Q: What is the target? Here are the two starting sequences.

Target: MHGDRSHFTVTRPDPTTADALAESAKNIAATVTAAAIICFTSSGSTARRVARERPSVPLLVLTPKIETARRLGLLWGTHAVHTRDVESFEDMVAKAKRMALRHNIAKAGDRVIIIAGVPFRTPGSTNVLHVVRVTGDELKGYSH

Starting binder: MKKIKLFARKKNGHILIEFVYQNLEDGNILIIFNSIKEEDFLKKLTKKDLIEYLKSQFEQFKELFGEDEEEAKKLIEKFVEENFDKYFPE

In silico complex, binder last:
């Protein structure tokens, strides 16, 4: 198994990237008046790092691991949901919006901040921050 | 109208490279964070290698860029040409 990351990037989450991302998420949430920060994480480490920044908005954590969801439920200002992994950027954005609406974290017209790792299903690669608006119709066809 | 910018700064022995893509029509923002350990980068990378690495990081987002993909690639090349010697002296 060979990739560009083995030559000049860290194969684990780099503390510098994770710190920069968490700091940016807090600052941008305030600047754009985001309704929430939505974090995709398997281990929960990114979610804990964002929580330590004490953002002024709720933190919604989406994780494929039930144990991670249970542990994160103990954190201040954090709502954790066990859900399947995302497989693409479009899947990630759609799920984040749906879950924010379903769990009453955001409403139509709100902006949310999405944090994830790309490539998807690659451990330790949280490196993306995305600001999007929720339109409110993301729940159509998803009654479960 | 879309706006694309790249930034670099040194932090904790790493070079942090941020790609910022802003869609001015809907106000959506995408930031991609890349952190390269300074020691590993200087020993192994040429300008060409860094350009190729940064372009590969955007492959997963190419549907989002559409017609802007070639502009993004040109900006990566320009960014590296203008900043490589500033951040990676030798």
């Amino acid at each position: 198994m060979h990739g560009d990351r083995s030559h000049f990037t860290v194969t684990r989450p780099d503390p510098t990237t994770a710190d920069a991302l968490a700091e940016s998420a807090k600052n941008i949430a305030a600047t754009v008046t985001a309704a929430a920060i939505i974090c995709f994480t398997s281990s929960g480490s990114t979610a804990r790092r964002v929580a330590r920044e004490r953002p002024s908005v709720p933190l919604l954590v989406l994780t494929p691991k039930i144990e991670t969801a249970r542990r994160l439920g103990l954190l201040w200002g954090t709502h954790a949901v066990h859900t399947r992994d995302v497989e693409s950027f479009e899947d990630m954005v759609a799920k984040a919006k749906r879950m924010a609406l379903r769990h009453n974290i955001a409403k139509a017209g709100d902006r949310v901040i999405i944090i994830a790792g790309v490539p998807f299903r690659t451990p330790g690669s949280t490196n993306v921050l995305h600001v999007v608006r929720v339109t409110g119709d993301e729940l159509k066809g998803y009654s479960h | 109208m879309k706006k694309i910018k790249l930034f670099a700064r040194k932090k904790n022995g790493h070079i942090l490279i941020e790609f910022v893509y802003q869609n001015l029509e809907d106000g959506n923002i995408l930031i991609i964070f890349n952190s390269i350990k300074e020691e590993d980068f200087l020993k192994k990378l040429t300008k060409k290698d860094l350009i190729e690495y940064l372009k590969s990081q955007f492959e997963q987002f190419k549907e989002l860029f559409g017609e802007d993909e070639e502009e993004a690639k040109k900006l990566i090349e320009k960014f590296v040409e203008e900043n490589f010697d500033k951040y990676f002296p030798e």

A: It is pyruvate kinase from Sphingomonas segetis, possibly a single domain of this glycolytic enzyme. All the structures and outcomes here come from prediction, with no affinity measured.

Q: Where does the minibinder sit?

A: Its third strand pairs with the target strand running from Asn127 to Val131. Side chains on one face reach the target helix bearing Ala20, Leu21 and Ser24, while the binder's second helix covers target Phe89, Val118 and Pro119. This design is the first baseline, and every replacement is in the binder.

Q: The first candidate has glutamine in place of His14, valine in place of Asn28 and isoleucine in place of Phe33. What's that likely to do to binding?

A: Likely diminish it greatly. Isoleucine keeps the backbone hydrogen bond to target Asn127 and reaches Thr17, but loses the ring's packing against Ala20, Ser24 and Asn127. Val28 lets go of target Val132, Gln14 trades target Thr16 for a hydrogen bond to Asp14, and the binder shifts. Thinner packing at both ends of the strand may be responsible.

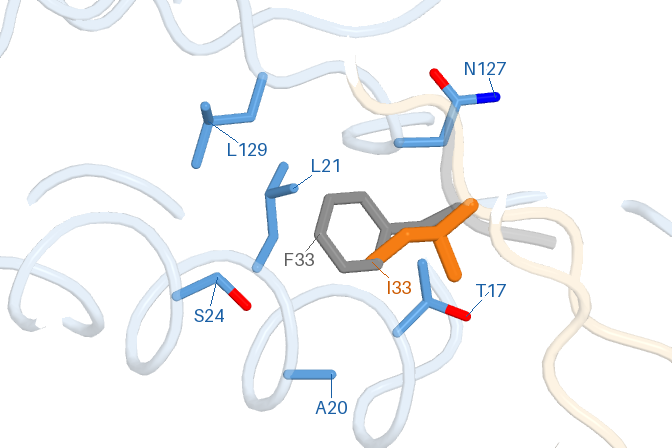
Isoleucine (orange) in place of Phe33 (gray), with target residues including Ala20, Leu21 and Ser24 in blue. Throughout, dashed lines are the polar contacts of just the one model drawn; the text counts only contacts that most of the models share.

Q: Would a candidate with glutamate in place of Ile29 and leucine in place of Phe33 outcompete the baseline?

A: No, plausibly it would lose. Glu29 preserves the contacts with target His130 and Val131. Leu33, like isoleucine, packs against target Thr17 and Leu21 but misses Ala20 and Ser24, and the binder moves. A broad ring may cover this helix better.

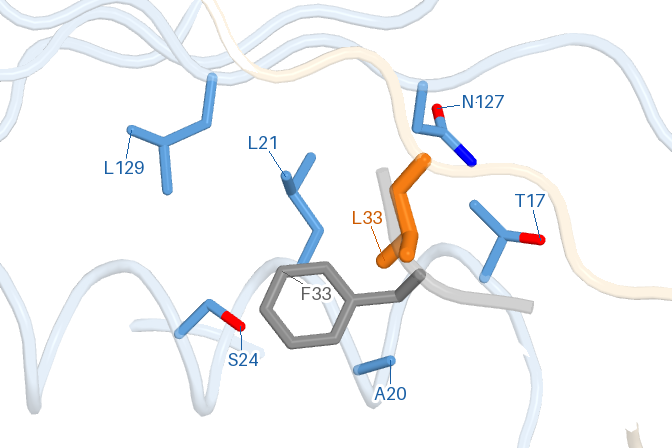
Leucine in place of Phe33, beside target Thr17, Ala20, Leu21 and Ser24.

Q: True or false: aspartate in place of Lys11, phenylalanine in place of Leu16 and aspartate in place of Asn28 make binding less tight.

A: True, as predicted. On the first strand, Asp11 loses target Thr16. On the second, Phe16 spreads across target Thr16, Thr17 and Ala20, perhaps crowding binder Phe33, which loses Ala20 and Ser24. Asp28 still rests on target Val132.

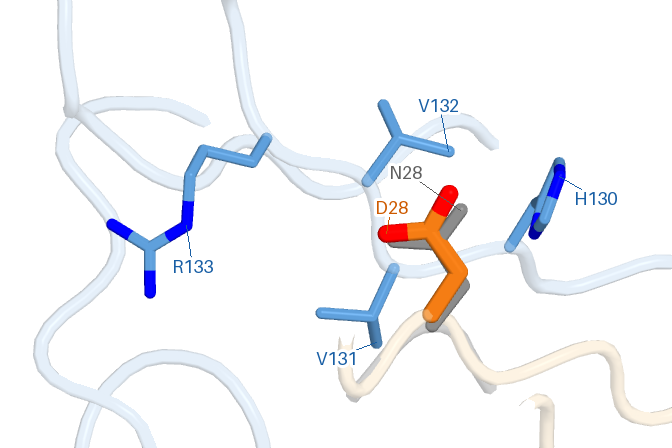
Aspartate in place of Asn28, near target Val131, Val132 and Arg133.

Q: What are threonine in place of Asp26, proline in place of Lys37 and threonine in place of Leu64 likely to do?

A: Likely enhance binding, so all three enter the baseline. Thr26, in a loop, brushes target Arg111, and Pro37 gives up a faint contact with target Phe8. Thr64 only grazes target Phe89, where leucine packed. The binder resettles, bringing its Glu63 against target Glu90. These contacts don't readily explain the gain.

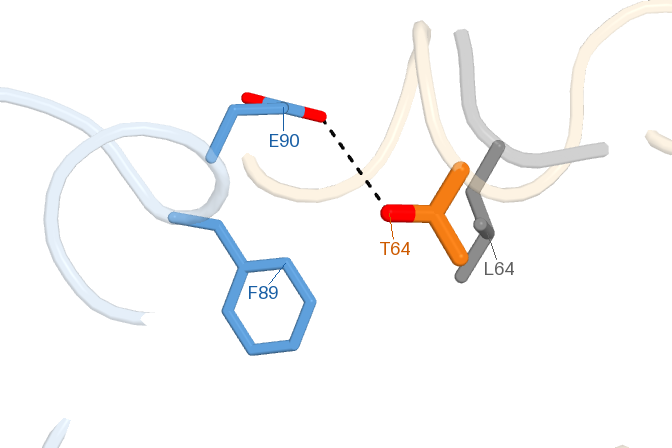
Threonine in place of Leu64, beside target Phe89 and Glu90.

Q: Would alanine in place of Asp49, phenylalanine in place of Glu52 and methionine in place of Phe61, all in the second helix, let a candidate outcompete the baseline?

A: Plausibly not; they look evenly matched, and the baseline stands. Met61 keeps target Phe89 but loses Val118 and Val128. Possibly in compensation, the shifted binder sets Phe52 on target Met1 and Thr64 on Phe89, while Glu63 gains a backbone hydrogen bond with target Glu90. Ala49 stays clear.

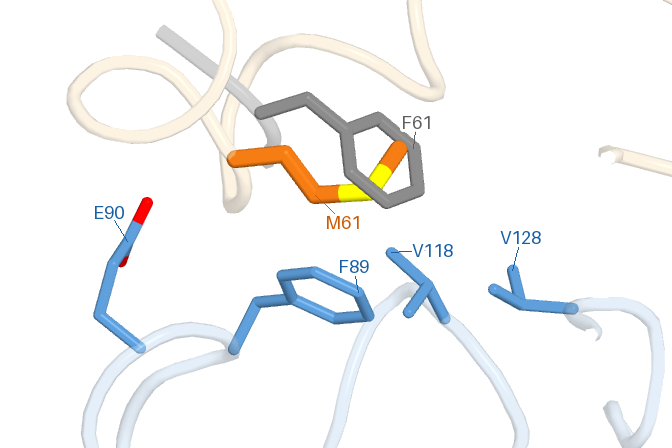
Methionine in place of Phe61, with target Phe89, Val118 and Val128.

Q: True or false: lysine in place of Ile31, lysine in place of Glu52 and histidine in place of Phe61 weaken binding.

A: True, and the predicted loss is large. Lys31 keeps its backbone pairing with target Leu129 but swaps packing there for a hydrogen bond to Ser24. His61 loses target Val118, and Lys52 makes no lasting contact. As the binder shifts, Ile29 loses its hydrogen bond to target His130, and Gln60 leaves Pro119. Polar groups probably suit these greasy patches poorly.

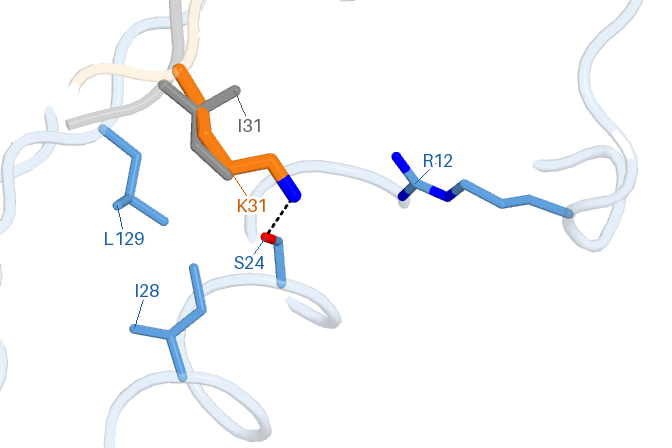
Lysine in place of Ile31, near target Ser24, Ile28 and Leu129, with the old binder overlaid on the new pose.

Q: What's the likely effect of lysine in place of His14, phenylalanine in place of Leu30 and isoleucine in place of Leu45?

A: Binding is predicted to weaken. Lys14 gains a salt bridge to target Asp14, and Phe30 adds target Val128 to leucine's partners, Phe89 and His130. Ile45, in a loop, stays off the target. The binder shifts, so the ring may be too bulky for this spot.

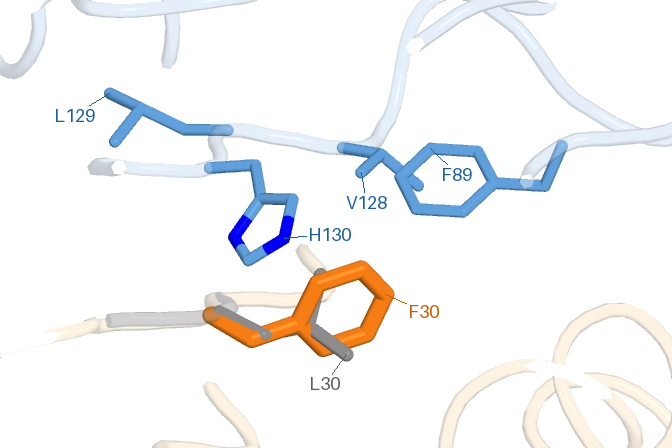
Phenylalanine in place of Leu30, among target Phe89, Val128 and His130.

Q: Would a candidate with tyrosine in place of Ile31, tyrosine in place of Ser35 and histidine in place of Glu63 outcompete the baseline?

A: No, it would plausibly lose. Tyr31 keeps target Leu129 and adds Ile28, while Tyr35 rests on target Thr17, as serine did. His63 removes a negative charge beside target Glu90 and forms a backbone hydrogen bond with it. The binder moves and picks up further contacts, so the loss has no evident cause, though Tyr31 could be oversized.

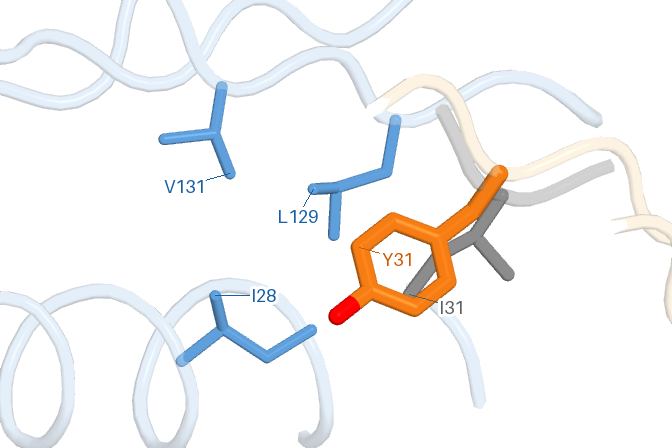
Tyrosine in place of Ile31, with target Ile28, Leu129 and Val131.

Q: True or false: arginine in place of Thr26 and methionine in place of Asn28 loosen binding.

A: True, the predicted grip is looser. Arg26 loses the light touch on target Arg111, perhaps through charge repulsion. Met28 packs against target His130 instead of Val132, which may leave the end of the paired strand less secure.

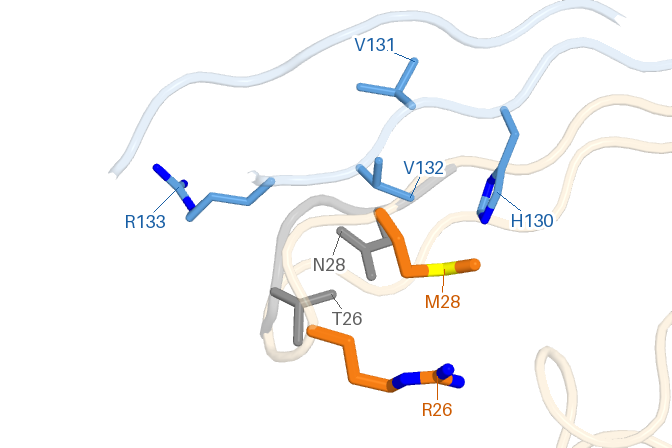
Methionine in place of Asn28 and arginine in place of Thr26, near target His130 and Val132.

Q: What are arginine in place of Lys11, leucine in place of Ile31 and tyrosine in place of Phe33 likely to do?

A: Likely diminish binding, conservative as they are. Arg11 keeps the baseline's salt bridge to target Glu23 and adds Ala20, and Leu31 keeps target Leu129. Tyr33 hydrogen-bonds to target Ser24, against which phenylalanine packed. Burying a hydroxyl may carry a cost, but the contacts don't settle it.

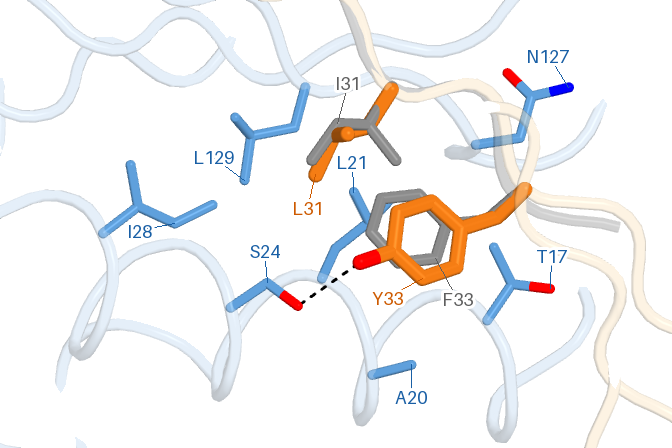
Tyrosine in place of Phe33 and leucine in place of Ile31, facing target Leu21, Ser24 and Leu129.

Q: Would aspartate in place of Glu52 and phenylalanine in place of Tyr53 help a candidate outcompete the baseline?

A: Plausibly not; the two look level, so neither replacement is kept. Position 52 stays off the target. Phe53 gains packing on target Val10, near the start of that chain, to no apparent benefit.

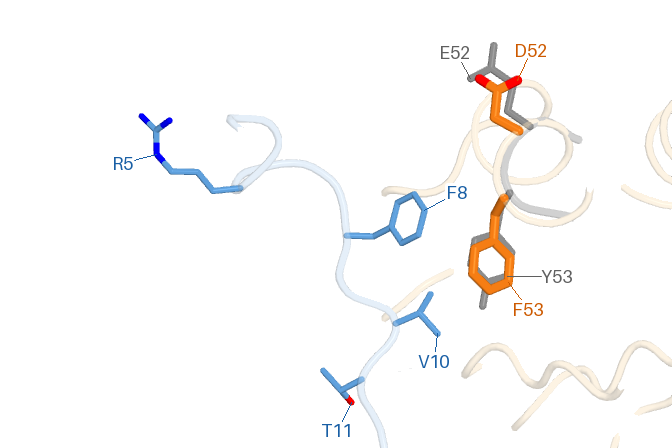
Phenylalanine in place of Tyr53 and aspartate in place of Glu52, near target Phe8 and Val10.

Q: True or false: leucine in place of Ile4, phenylalanine in place of Tyr53 and glycine in place of Pro89 make binding less tight.

A: False; predicted binding is roughly equal, and the baseline stays. None of these positions holds the target before or after. A new salt bridge between binder Asp40 and target Arg12 brings no clear advantage.

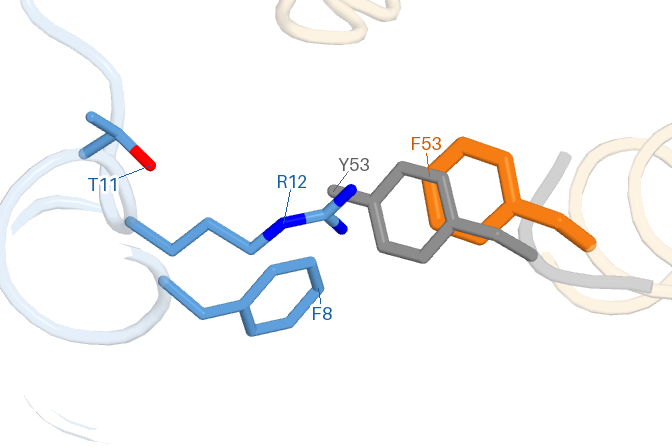
Phenylalanine in place of Tyr53, with target Phe8, Thr11 and Arg12.

Q: What are leucine in place of Tyr53 and lysine in place of Glu63 likely to do to binding?

A: Likely enhance it, and both join the baseline. Lys63 still packs against target Glu90, but the pairing of two negative charges is gone. That relief is a plausible reason, although His63 offered it too, in a candidate that lost with other changes. Leu53 makes no lasting target contact, yet could contribute indirectly.

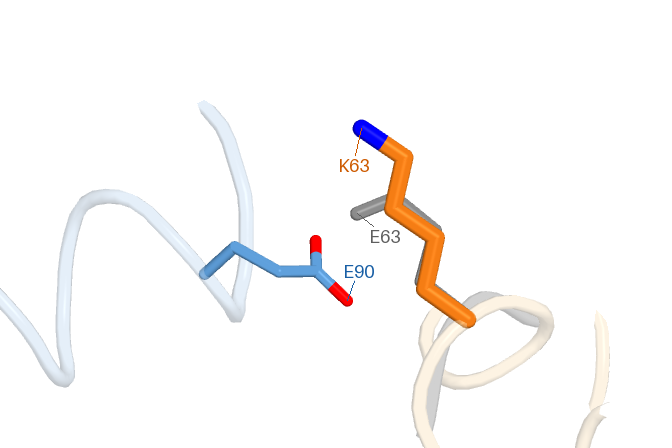
Lysine in place of Glu63, beside target Glu90, with the old binder overlaid on the new pose.

Q: Would a candidate with serine in place of Asn28 and phenylalanine in place of Leu30 outcompete this baseline?

A: No, plausibly it would lose by a wide margin. Ser28 leaves target Val132 and only skims His130 and Val131, while Phe30 again adds target Val128. The binder shifts and gains contacts with target Phe8 and Val10, which apparently cannot offset the changes along the strand.

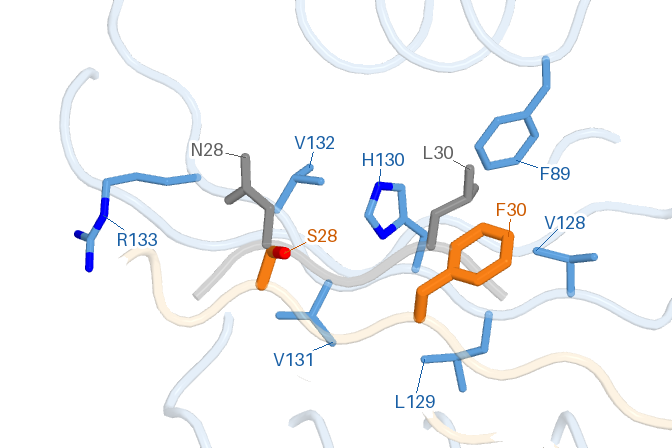
Phenylalanine in place of Leu30 and serine in place of Asn28, along target Val128 to Arg133 and beside Phe89.

Q: True or false: arginine in place of His14, phenylalanine in place of Leu30 and glutamine in place of the binder's Glu90 weaken binding.

A: True, in the prediction. Arg14 reaches target Asp14, where histidine had no stable partner, and the binder's terminal Gln90 stays clear. Phe30 again meets target Phe89, Val128 and His130. Touching more residues need not mean fitting better.

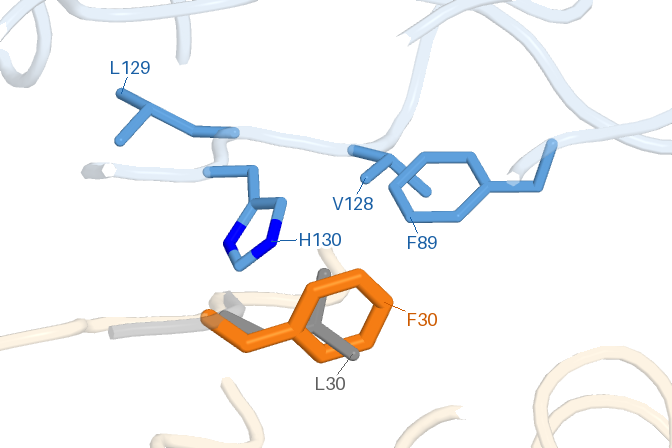
Phenylalanine in place of Leu30, with target Phe89, Val128 and His130.

Q: What's the likely effect of arginine in place of His14 and methionine in place of Lys55?

A: They are expected to diminish binding. Arg14 packs against target Asp14 and Thr16 and forms a salt bridge with the aspartate, while Met55 stays away from the target. Binder Leu45 gains target Phe8, but Gln60 loses Pro119. An exposed salt bridge may be worth little, since water competes for both charges.

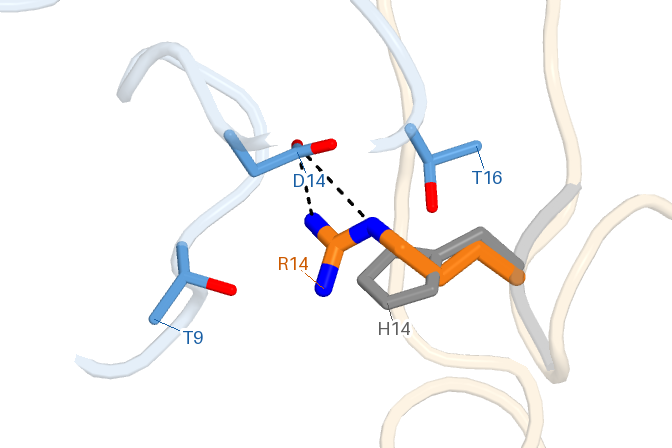
Arginine in place of His14, near target Asp14 and Thr16, with the old binder overlaid on the new pose.

Q: Would phenylalanine in place of Leu30 and serine in place of Asn34 let a candidate outcompete the baseline?

A: No, it would plausibly fall far behind. Ser34 just brushes target Thr17, as asparagine did. Phe30 adds target Val128 once more, and binder Gln60 comes off target Pro119. The ring may disturb the seating of the second helix.

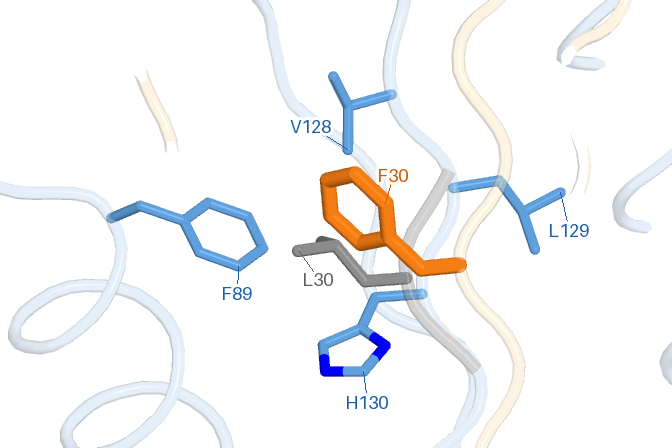
Phenylalanine in place of Leu30, next to target Phe89, Val128 and His130.

Q: True or false: phenylalanine in place of Leu30 and phenylalanine in place of Leu53 make binding less tight.

A: True, much less tight by prediction. Phe30 reaches target Val128, Phe53 reaches target Val10, and the binder shifts. Phe53 appeared in evenly matched candidates earlier, though against tyrosine, whereas every candidate with Phe30 loses. That points to Phe30, although it never appears alone.

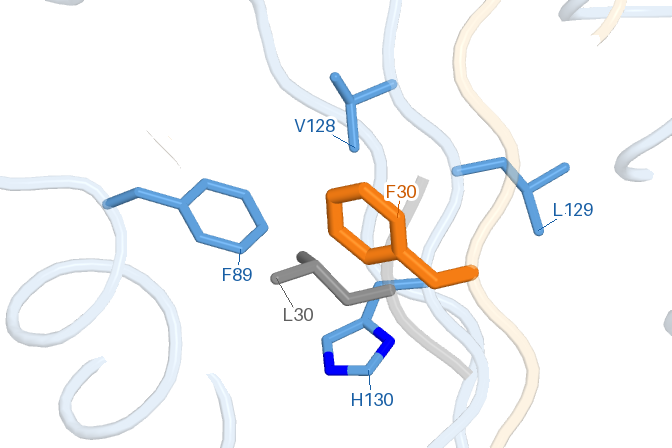
Phenylalanine in place of Leu30, shown with target Phe89, Val128, Leu129 and His130.

Q: Which design comes out best overall?

A: The baseline carrying Thr26, Pro37, Leu53, Lys63 and Thr64. It is predicted to bind better than the start, with a confidently modelled interface.

Its sequence is: MKKIKLFARKKNGHILIEFVYQNLETGNILIIFNSIPEEDFLKKLTKKDLIELLKSQFEQFKKTFGEDEEEAKKLIEKFVEENFDKYFPE

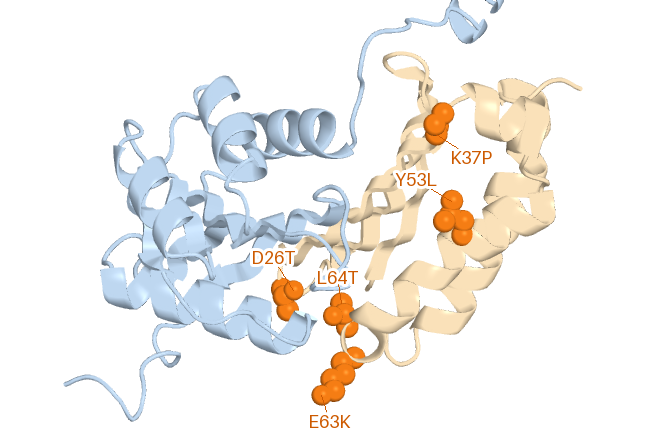
The final complex, with the target pale blue, the binder pale orange and the side chains that differ from the start as orange spheres.

Q: What does this target want from a binder?

A: The predictions favor a strand whose backbone pairs with target Asn127, Leu129 and Val131 through binder positions 33, 31 and 29. Along it they favor asparagine at 28 against target Val132, isoleucines at 29 and 31 against Val131 and Leu129, leucine at 30 against Phe89 and His130, and phenylalanine at 33 against Thr17 and Leu21.

In the second helix, they favor Gln60 over target Val118 and Pro119, a hydrophobic residue at 61 against Phe89, and lysine over glutamate at 63, beside Glu90. At the edge, binder Leu16 rests on target Ala20, and Lys11 pairs with Glu23.

They argue against a ring at 30, charge or extra bulk at 31, aliphatic side chains at 33, and long basic residues at 14. Extra contacts with the target's N-terminal stretch bring no evident gain. Because the replacements come in groups, these preferences remain inferences.